# Fitting a Nanobody to an Acidic, Aromatic Patch on ATP Synthase Epsilon

Some protein surfaces ask for two kinds of chemistry at once. The site considered here, on the F1 epsilon subunit of ATP synthase from an unclassified Spiroplasma, sets aromatic side chains beside a run of acidic ones, with lysines scattered around them. A binder has to cover the greasy part, answer the negative charge, and avoid burying any charge without a partner. The binder was a nanobody, a single antibody domain that makes contact mostly through three loops, CDR1, CDR2 and CDR3. The structures and the binding outcomes below are all computer predictions of interface quality, and no experiment stands behind them.

Target sequence: MSIKLKIITPLEIFFDDDVEIVTVKTTEGYIGILEQHIPIVANLEIAQMFVKQHKKTYKLLISSGILYSTKKEVKILTDYIEYDDKAKDHLLQLAKDRHTKMTNF

Starting nanobody sequence: QVQLVESGGGLVQPRGSLRLSCAASGFTDDIFAISWYRQAPGKEREMVSTIWMTSGRTNYSDSVKGRFTISRDNAKNTVYLHMNSLKPEDTAVYYCNARAINESPWGQGTQVTVSS

Co-folded model of the target and the binder:
């Protein structure tokens, strides 16, 4: 059982393959999306997301974005995404930059 | 660890064709995508093409779309870049890159030179 996942950034198509489950943090909490999931549109928070493919789980760090899905496809639009091992310092800096802007009020 | 070895580069005339190979070894079951990049002298490395391993979906940069084809031989753990209608601006060192769990190794590169 699989669902198509397409992750798009302004620079590239980051991911375009079939996966078993996509787990993301929305403003309503973490959700898992599988084939035949009820179609949704959701705002994504800056968080880890998880993609399961062939019994392996990939951890990704994603900035804010928009997810929309049908029964067969999940599409994610985001400004920044990276694999967890590469992204620790970069996402930490992005989170710090956004926090600084939010707290300067 | 995953190792990548490119081969197939060389000197070719304009409008010619060339096939590059990227052979993967080691923990190849961890690979979920293989991409070709290229770097011409004095320019930044740029993406050329990607293949995703589960579906076989592919994408191409606009500069090569319609001329280059990426393909995979599952039995040999090898990805090919078929380059047709070559132009002098395709002259570069071509690198393959794997995206795998916990690593993203590069090959050493293979030179492609399209004579004017």
């Amino acid at each position: 059982m699989s669902i198509k996942l397409k992750i798009i950034t302004p620079l590239e198509i980051f991911f375009d393959d079939d996966v078993e489950i996509v787990t993301v943090k929305t403003t309503e909490g973490y959700i898992g999306i599988l084939e035949q999931h009820i179609p949704i549109v959701a705002n994504l928070e800056i968080a880890q997301m998880f993609v399961k493919q062939h019994k392996k789980t990939y951890k990704l760090l994603i900035s804010s974005g928009i997810l929309y899905s049908t029964k067969k496809e999940v599409k994610i639009l985001t400004d920044y995404i990276e694999y967890d091992d590469k992204a620790k310092d970069h996402l930490l800096q992005l989170a710090k930059d956004r926090h600084t802007k939010m707290t300067n009020f | 660890q995953v190792q990548l070895v490119e081969s197939g580069g060389g000197l070719v005339q304009p409008r010619g064709s060339l096939r590059l190979s990227c052979a993967a070894s080691g923990f190849t079951d961890d690979i979920f995508a293989i991409s070709w990049y290229r770097q011409a002298p004095g320019k930044e490395r740029e993406m050329v093409s990607t293949i995703w391993m589960t579906s076989g979906r592919t994408n191409y940069s606009d500069s090569v779309k319609g001329r280059f084809t990426i393909s995979r031989d599952n039995a040999k753990n090898t990805v090919y870049l078929h380059m047709n209608s070559l132009k002098p601006e395709d002259t570069a060192v071509y690198y393959c890159n794997a995206r795998a769990i916990n690593e993203s190794p590069w090959g050493q590169g293979t030179q492609v030179t399209v004579s004017s």

Residues are numbered sequentially along each chain as shown. On the target, the strands supplied the aromatics F14, F15, Y58 and Y83, the acids E12, D16, D17 and D18, and the lysines K4 and K56. A helix added D85 and K86. In the starting model, CDR2 of the binder lay along the acidic run, CDR1 reached K56 and the aromatics, and CDR3 covered the far side near Y58, Y83 and K86. Each design below was compared with the incumbent, the best design up to that point.

1. The first design carried W52T in CDR2. The binder's W52 packed against target F15, D16 and D17, laying a broad aromatic surface where the greasy patch meets the acids. Introduced into this binder, W52T was predicted to be a large setback for binding, and the incumbent stayed. The model could not place T52 reliably, so no new contacts can be read. A likely reason is size: threonine is far too small to cover what tryptophan covered.

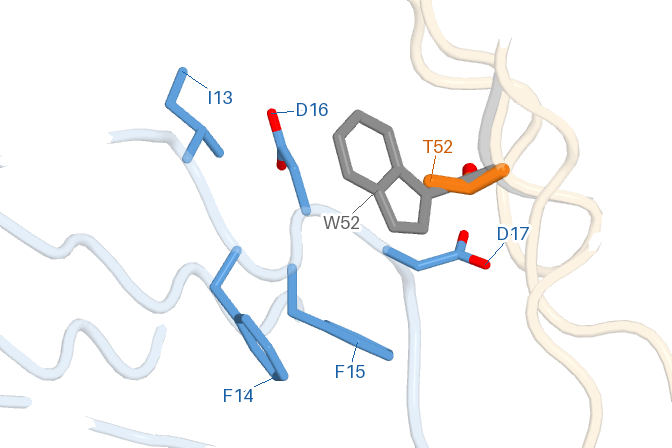
W52T in close-up, with the old side chain gray, the new one orange, and target residues I13, F14, F15, D16 and D17 blue. Here and below, any dashes link polar atoms that lie close in one sampled model; some don't hold up in repeat predictions, and the text doesn't count them.

2. The next substitution was S104N, in CDR3, where the binder's S104 hydrogen-bonded to K86 on the target helix. My guess, going by the prediction, is that S104N left binding about unchanged, so the incumbent was kept. N104 held no lasting contact with the target in the model. The hydrogen bond to K86 was therefore probably worth little in this setting.

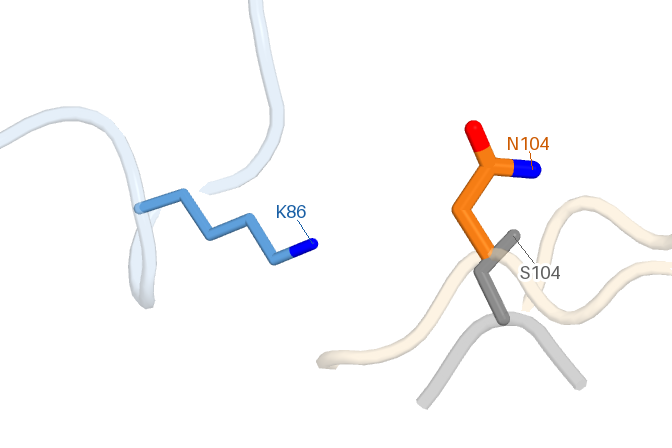
S104N in close-up, with target residue K86.

3. T54H changed a busy CDR2 position. The binder's T54 made a backbone hydrogen bond to target D17, its side chain hydrogen-bonded to D17, Q53 and H54, and it also packed on H54. For binding to the target, T54H was predicted to be inconsequential, and the incumbent did not change. The new histidine kept the backbone bond to D17 and packed on the target's D18, Q53 and H54, but made no side-chain hydrogen bonds. The added packing may have offset their loss.

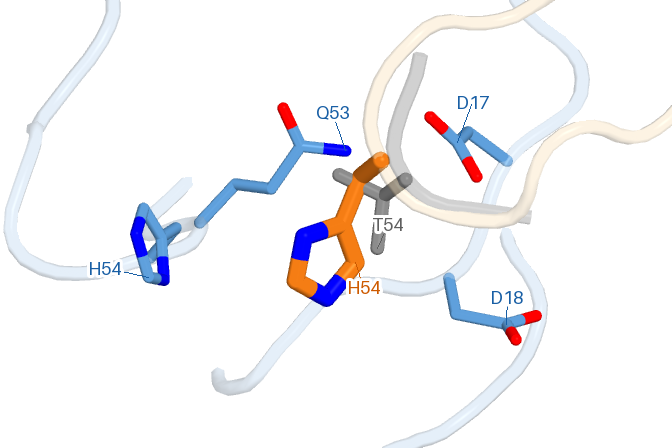
T54H in close-up, with target residues D17, D18, Q53 and H54.

4. One position along, S55N replaced a serine that hydrogen-bonded to target D17 through both its backbone and its side chain. Binding to the target after S55N: sharply reduced, tentatively, in the prediction. The incumbent stayed. N55 had no trustworthy placement, so the contacts do not show what failed. Asparagine is polar too, which points to its larger size as the likelier problem.

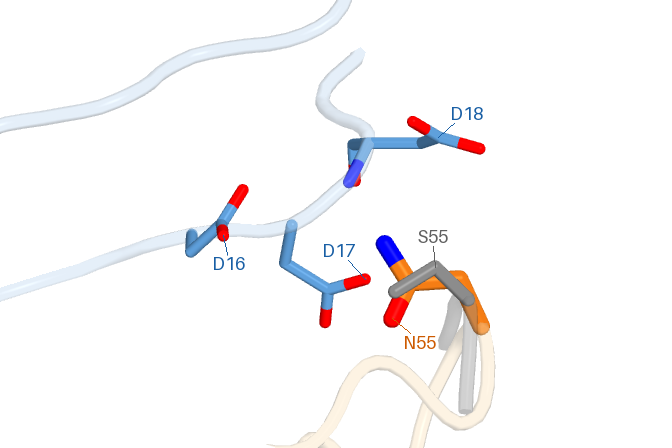
S55N in close-up, laid onto the earlier pose, with target residues D16, D17 and D18.

5. T54S returned to the threonine of design 3, with its hydrogen bonds to D17, Q53 and H54. T54S on the target: a probable wash, as predicted, and the incumbent held its place. S54 kept the backbone bond to D17, the side-chain bond to the target's H54, and packing on Q53 and H54. Elsewhere, the binder's Y37 gained a hydrogen bond to E12. Serine keeps threonine's hydroxyl, which may be why so little changed.

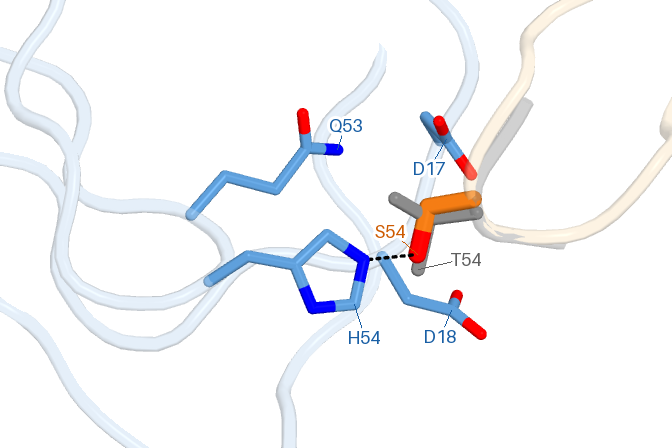
T54S in close-up, with target residues D17, D18, Q53 and H54.

6. Two CDR2 substitutions came together here, M53L and S55I. The binder's M53 had only marginal contact with D17, while S55 held D17 through its backbone and side chain. Introduced into this binder, the pair was predicted to be a large setback for binding, and the incumbent was retained. Neither new residue could be placed with confidence. Isoleucine cannot form serine's side-chain hydrogen bond, a plausible cause, but the design does not separate the two changes.

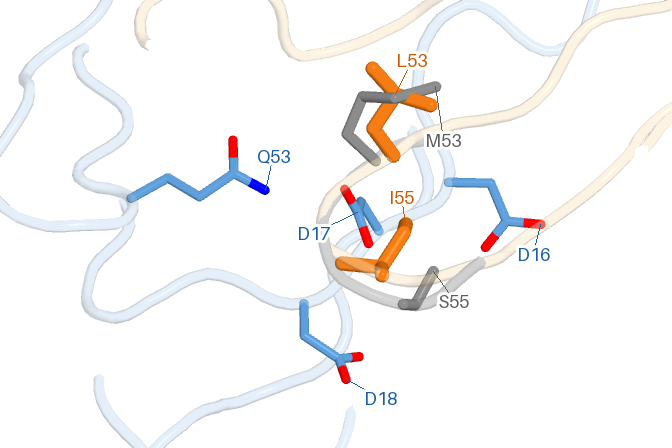
M53L and S55I in close-up, laid onto the earlier pose, with target residues D16, D17, D18 and Q53.

7. D29F in CDR1 was paired with N102M in CDR3. The binder's D29 made a backbone hydrogen bond to K56, and N102 only just met D85. My guess, again from the prediction, is that D29F and N102M together weakened binding, so the incumbent went forward unaltered. Neither F29 nor M102 had a dependable position. Both substitutions put a greasy side chain in place of a polar one near charged target residues, a poor match on general grounds, though either could be to blame.

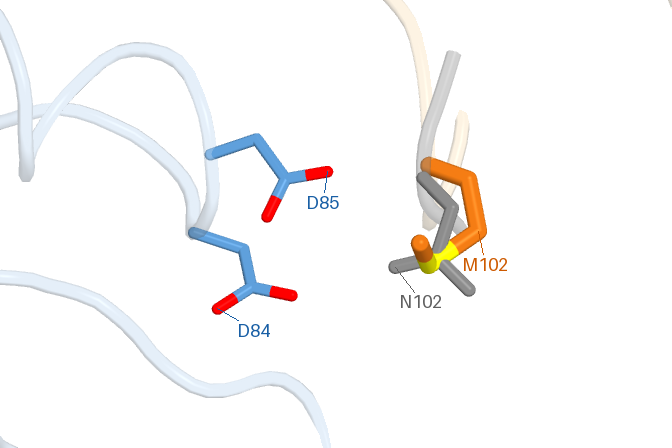
N102M in close-up, from the design that also carried D29F, with target residues D84 and D85.

8. R99K and I101V were made together in CDR3. The side chain of the binder's R99 hydrogen-bonded to the backbone of F14 and packed on Y83, while I101 packed on K56 and Y58. For binding to the target, the pair was predicted to be beneficial, and this design became the new incumbent. K99 still packed on Y83, and V101 still packed on Y58. The model thus showed fewer contacts than before, so they do not explain the gain, and it cannot be assigned to either substitution.

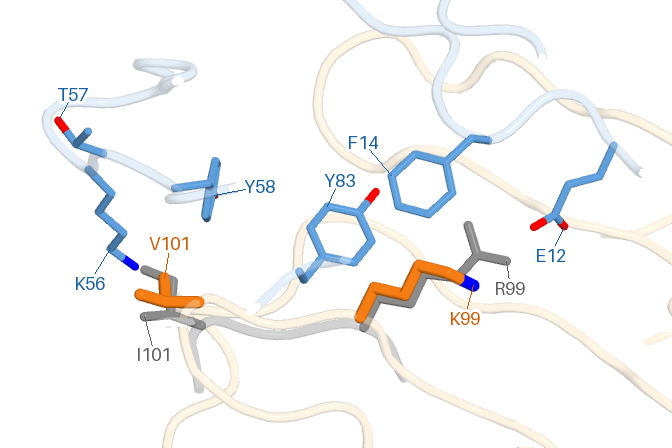
R99K and I101V in close-up, with target residues E12, F14, K56, T57, Y58 and Y83.

9. S55L and V101L were added to the new incumbent. S55 still held D17 by backbone and side chain, and V101 packed on Y58. Binding to the target after S55L and V101L: much reduced, tentatively, by prediction. The incumbent was unchanged. Neither leucine was placed reliably. Leucine at 55 is larger than serine and cannot hydrogen-bond through its side chain, which may have mattered, but a share of the loss could belong to position 101.

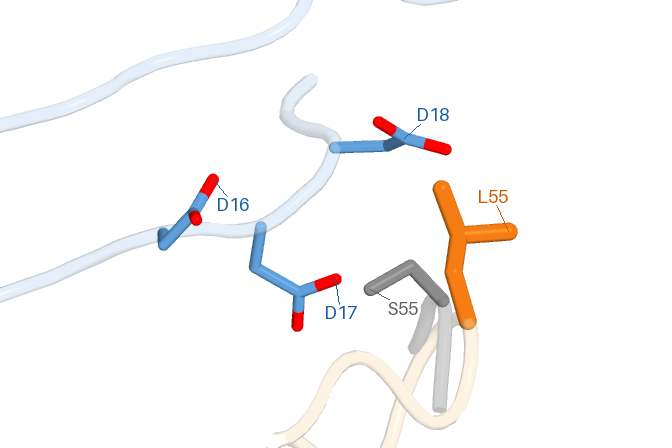
S55L in close-up, from the design that also carried V101L, laid onto the earlier pose, with target residues D16, D17 and D18.

10. D30S altered CDR1, where the binder's D30 formed a salt bridge with K56. D30S on the target: a probable impairment, on the model's evidence, and the incumbent stayed. S30 had only slight contact with K56 and Y58. The simplest reading is charge: serine is neutral and cannot pair with the lysine as aspartate did.

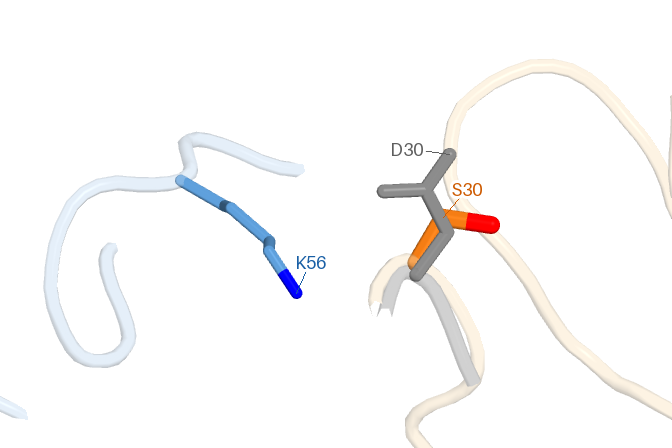
D30S in close-up, with target residue K56.

11. W52Y tested another aromatic at the position of design 1. In the incumbent, W52 packed on I13, F15, D16 and D17. Introduced into this binder, W52Y was predicted to be a large setback for binding, and the incumbent was kept. Y52 had no dependable pose. Since tyrosine is aromatic as well, ring character alone was evidently not enough in the model; the greater size of tryptophan probably counted too.

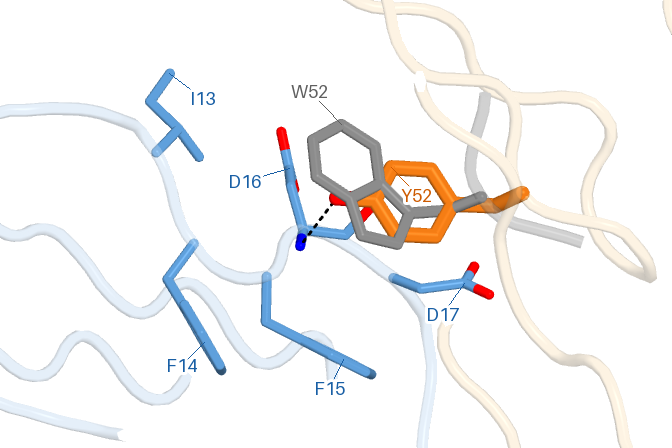
W52Y in close-up, with target residues I13, F14, F15, D16 and D17.

12. S55K placed a positive charge beside the acidic run, replacing the serine that bonded to D17 by backbone and side chain. My guess, following the prediction, is that S55K weakened binding, and the incumbent was not replaced. This time the contacts were readable. K55 kept the backbone bond to D17 and gained a salt bridge with D18, and the binder's W52 also reached F14. The side-chain hydrogen bond to D17 was gone, though, and the new salt bridge apparently did not make up for exchanging a small residue for a long one.

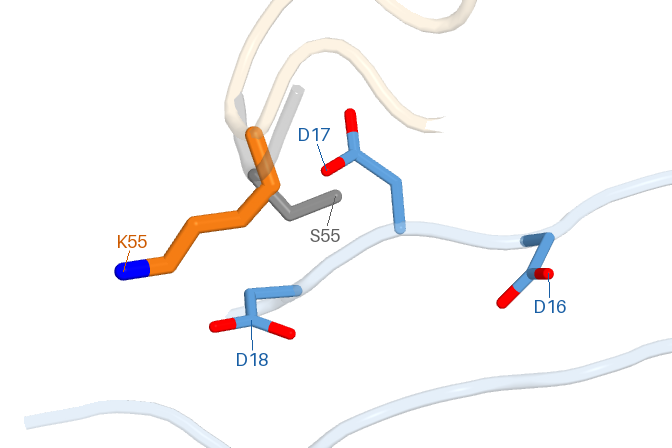
S55K in close-up, with target residues D16, D17 and D18.

13. F32V trimmed a CDR1 aromatic that packed on F15, Y58 and Y83. For binding to the target, F32V was predicted to be inconsequential, so the incumbent carried on. V32 still packed on F15 and Y58 but no longer met Y83. A smaller greasy side chain seems to have been tolerated here, perhaps because it still covered part of the aromatic patch.

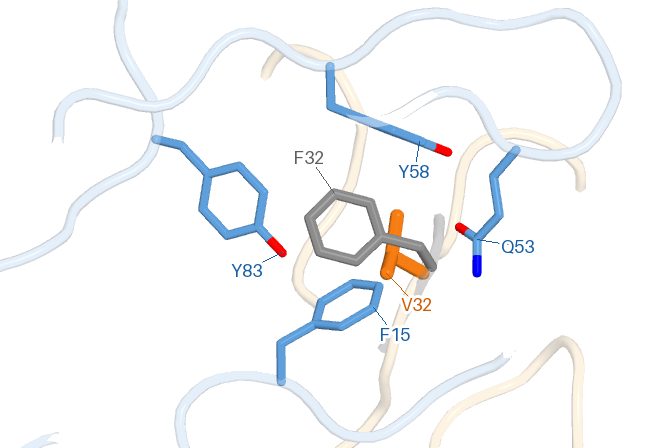
F32V in close-up, with target residues F15, Q53, Y58 and Y83.

14. F32L tried a different greasy residue in place of the same phenylalanine, with its packing on F15, Y58 and Y83. Binding to the target after F32L: improved, tentatively, in the prediction. It became the new incumbent. L32 packed on Y58 and Y83 but not F15. Elsewhere in the binder, W52 gained packing on F14 and N59 a hydrogen bond to D16, while D29 lost its backbone bond to K56 and K99 its packing on Y83. A flexible, mid-sized greasy side chain may suit this spot, but with so many shifts the cause stays uncertain.

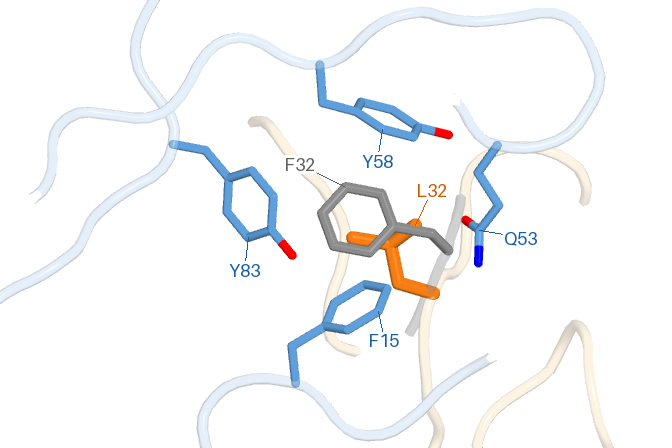
F32L in close-up, with target residues F15, Q53, Y58 and Y83.

15. R57E and N59L were combined in CDR2. The binder's R57 formed salt bridges with D16 and D18, hydrogen-bonded to the backbone of D16 and packed on K4 and D16, despite sharing K4's positive charge. N59 hydrogen-bonded to D16. R57E and N59L on the target: a probable impairment, and a large one, in the prediction. The incumbent stood. Neither new residue was confidently placed. Glutamate would bring negative charge toward an acidic run, a likely source of trouble, although the loss of N59 may also have contributed.

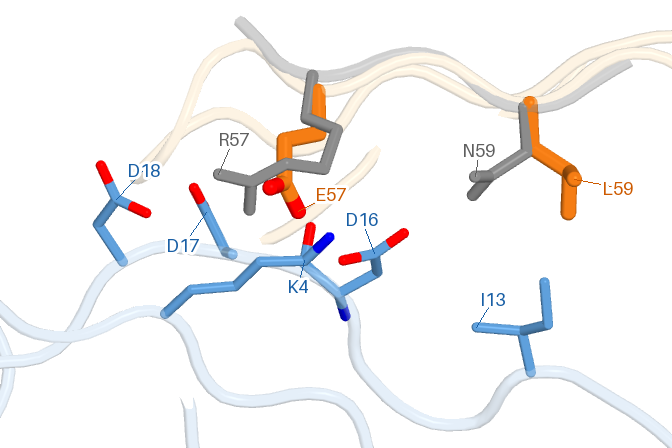
R57E and N59L in close-up, laid onto the earlier pose, with target residues K4, I13, D16, D17 and D18.

16. S55R and R57I moved the arginine, in effect, from position 57 to 55. S55 bonded to D17 through backbone and side chain and packed on D18; R57 held D16 and D18 as before. Introduced into this binder, the pair was predicted to be a large setback for binding, leaving the incumbent in place. No reliable contacts could be read for either residue. Isoleucine has no charge to offer the acids, which may explain part of the loss, but the bulk of R55 is an equally open suspect.

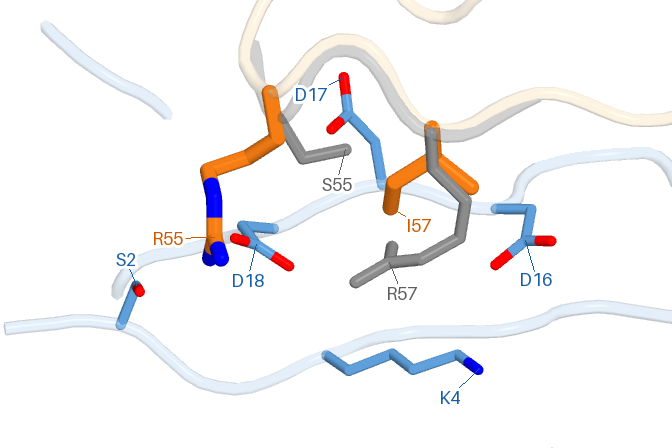
S55R and R57I in close-up, laid onto the earlier pose, with target residues S2, K4, D16, D17 and D18.

17. W52N put a small polar residue where W52 now packed on F14, F15, D16 and D17. My guess, as the model has it, is that W52N weakened binding greatly, and the incumbent remained. N52 could not be placed with confidence. Asparagine has neither the size nor the greasy surface to cover the two phenylalanines, which is probably the reason.

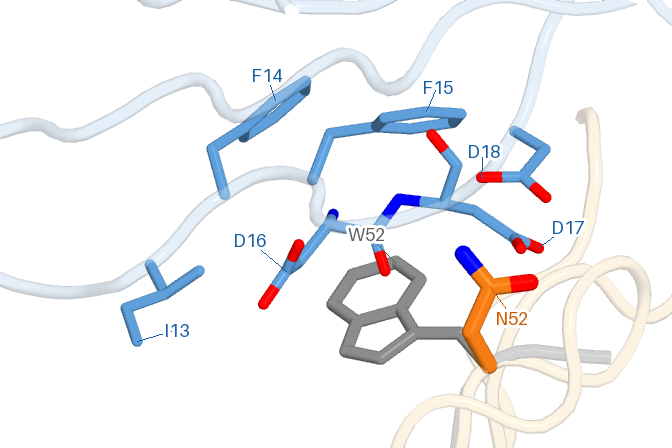
W52N in close-up, laid onto the earlier pose, with target residues I13, F14, F15, D16, D17 and D18.

18. N102K changed a CDR3 residue that had no lasting contact with the target in the incumbent. For binding to the target, N102K was predicted to be beneficial, and it became the new incumbent. K102 packed on D85, and nearby the binder's A100 gained a backbone hydrogen bond to K86 and S104 a hydrogen bond to the same lysine. A positive side chain beside an acidic residue is a sensible match, and probably part of the gain.

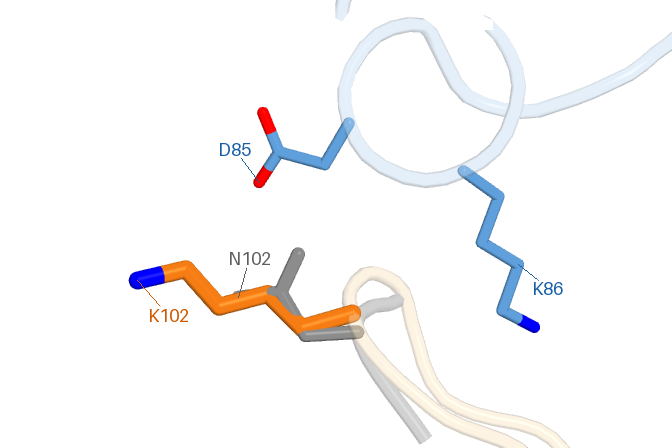
N102K in close-up, with target residues D85 and K86.

That last design was the best overall. It combined F32L, R99K, I101V and N102K, and was predicted to bind far better than the starting nanobody.

Final nanobody sequence: QVQLVESGGGLVQPRGSLRLSCAASGFTDDILAISWYRQAPGKEREMVSTIWMTSGRTNYSDSVKGRFTISRDNAKNTVYLHMNSLKPEDTAVYYCNAKAVKESPWGQGTQVTVSS

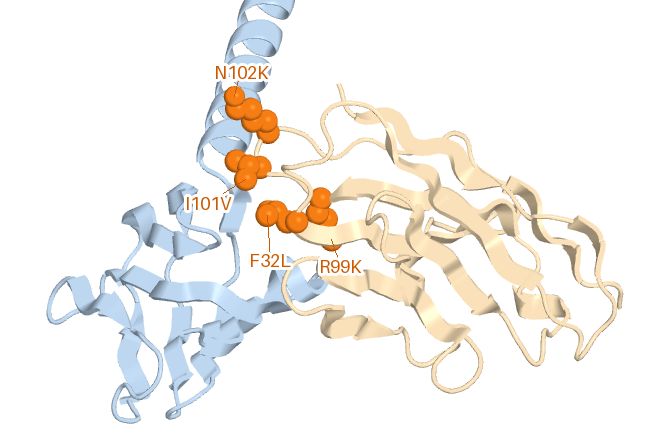
The whole final complex, with the target pale blue, the binder pale orange, and the side chains that differ from the start shown as orange spheres.

What this target wants, as far as the predictions go, is a CDR2 left largely alone. They favor tryptophan at 52, since threonine, tyrosine and asparagine all fell far short in its place. They favor serine at 55: every larger residue there lost ground, including a lysine that found a salt bridge, though isoleucine, leucine and arginine were each tried only alongside another change. Arginine at 57 is worth keeping for its pairing with D16 and D18, with the caution that both of its replacements were also tested in pairs. Position 54 is more forgiving, accepting serine or histidine at no clear cost.

In CDR1, the predictions favor an acid at 30 to meet K56 and a mid-sized greasy residue at 32, leucine ahead of valine or phenylalanine. In CDR3, they favor lysine at 102, close to D85. Lysine at 99 with valine at 101 also did well, but only as a pair; in the final model K99 formed a salt bridge with E12, and V101 packed on Y58 and Y83. The hydrogen bond from S104 to K86 appears in that model too, yet losing it earlier made little difference. The things to avoid are shrinking W52, crowding position 55, and removing the charges that face K56 and the acidic run.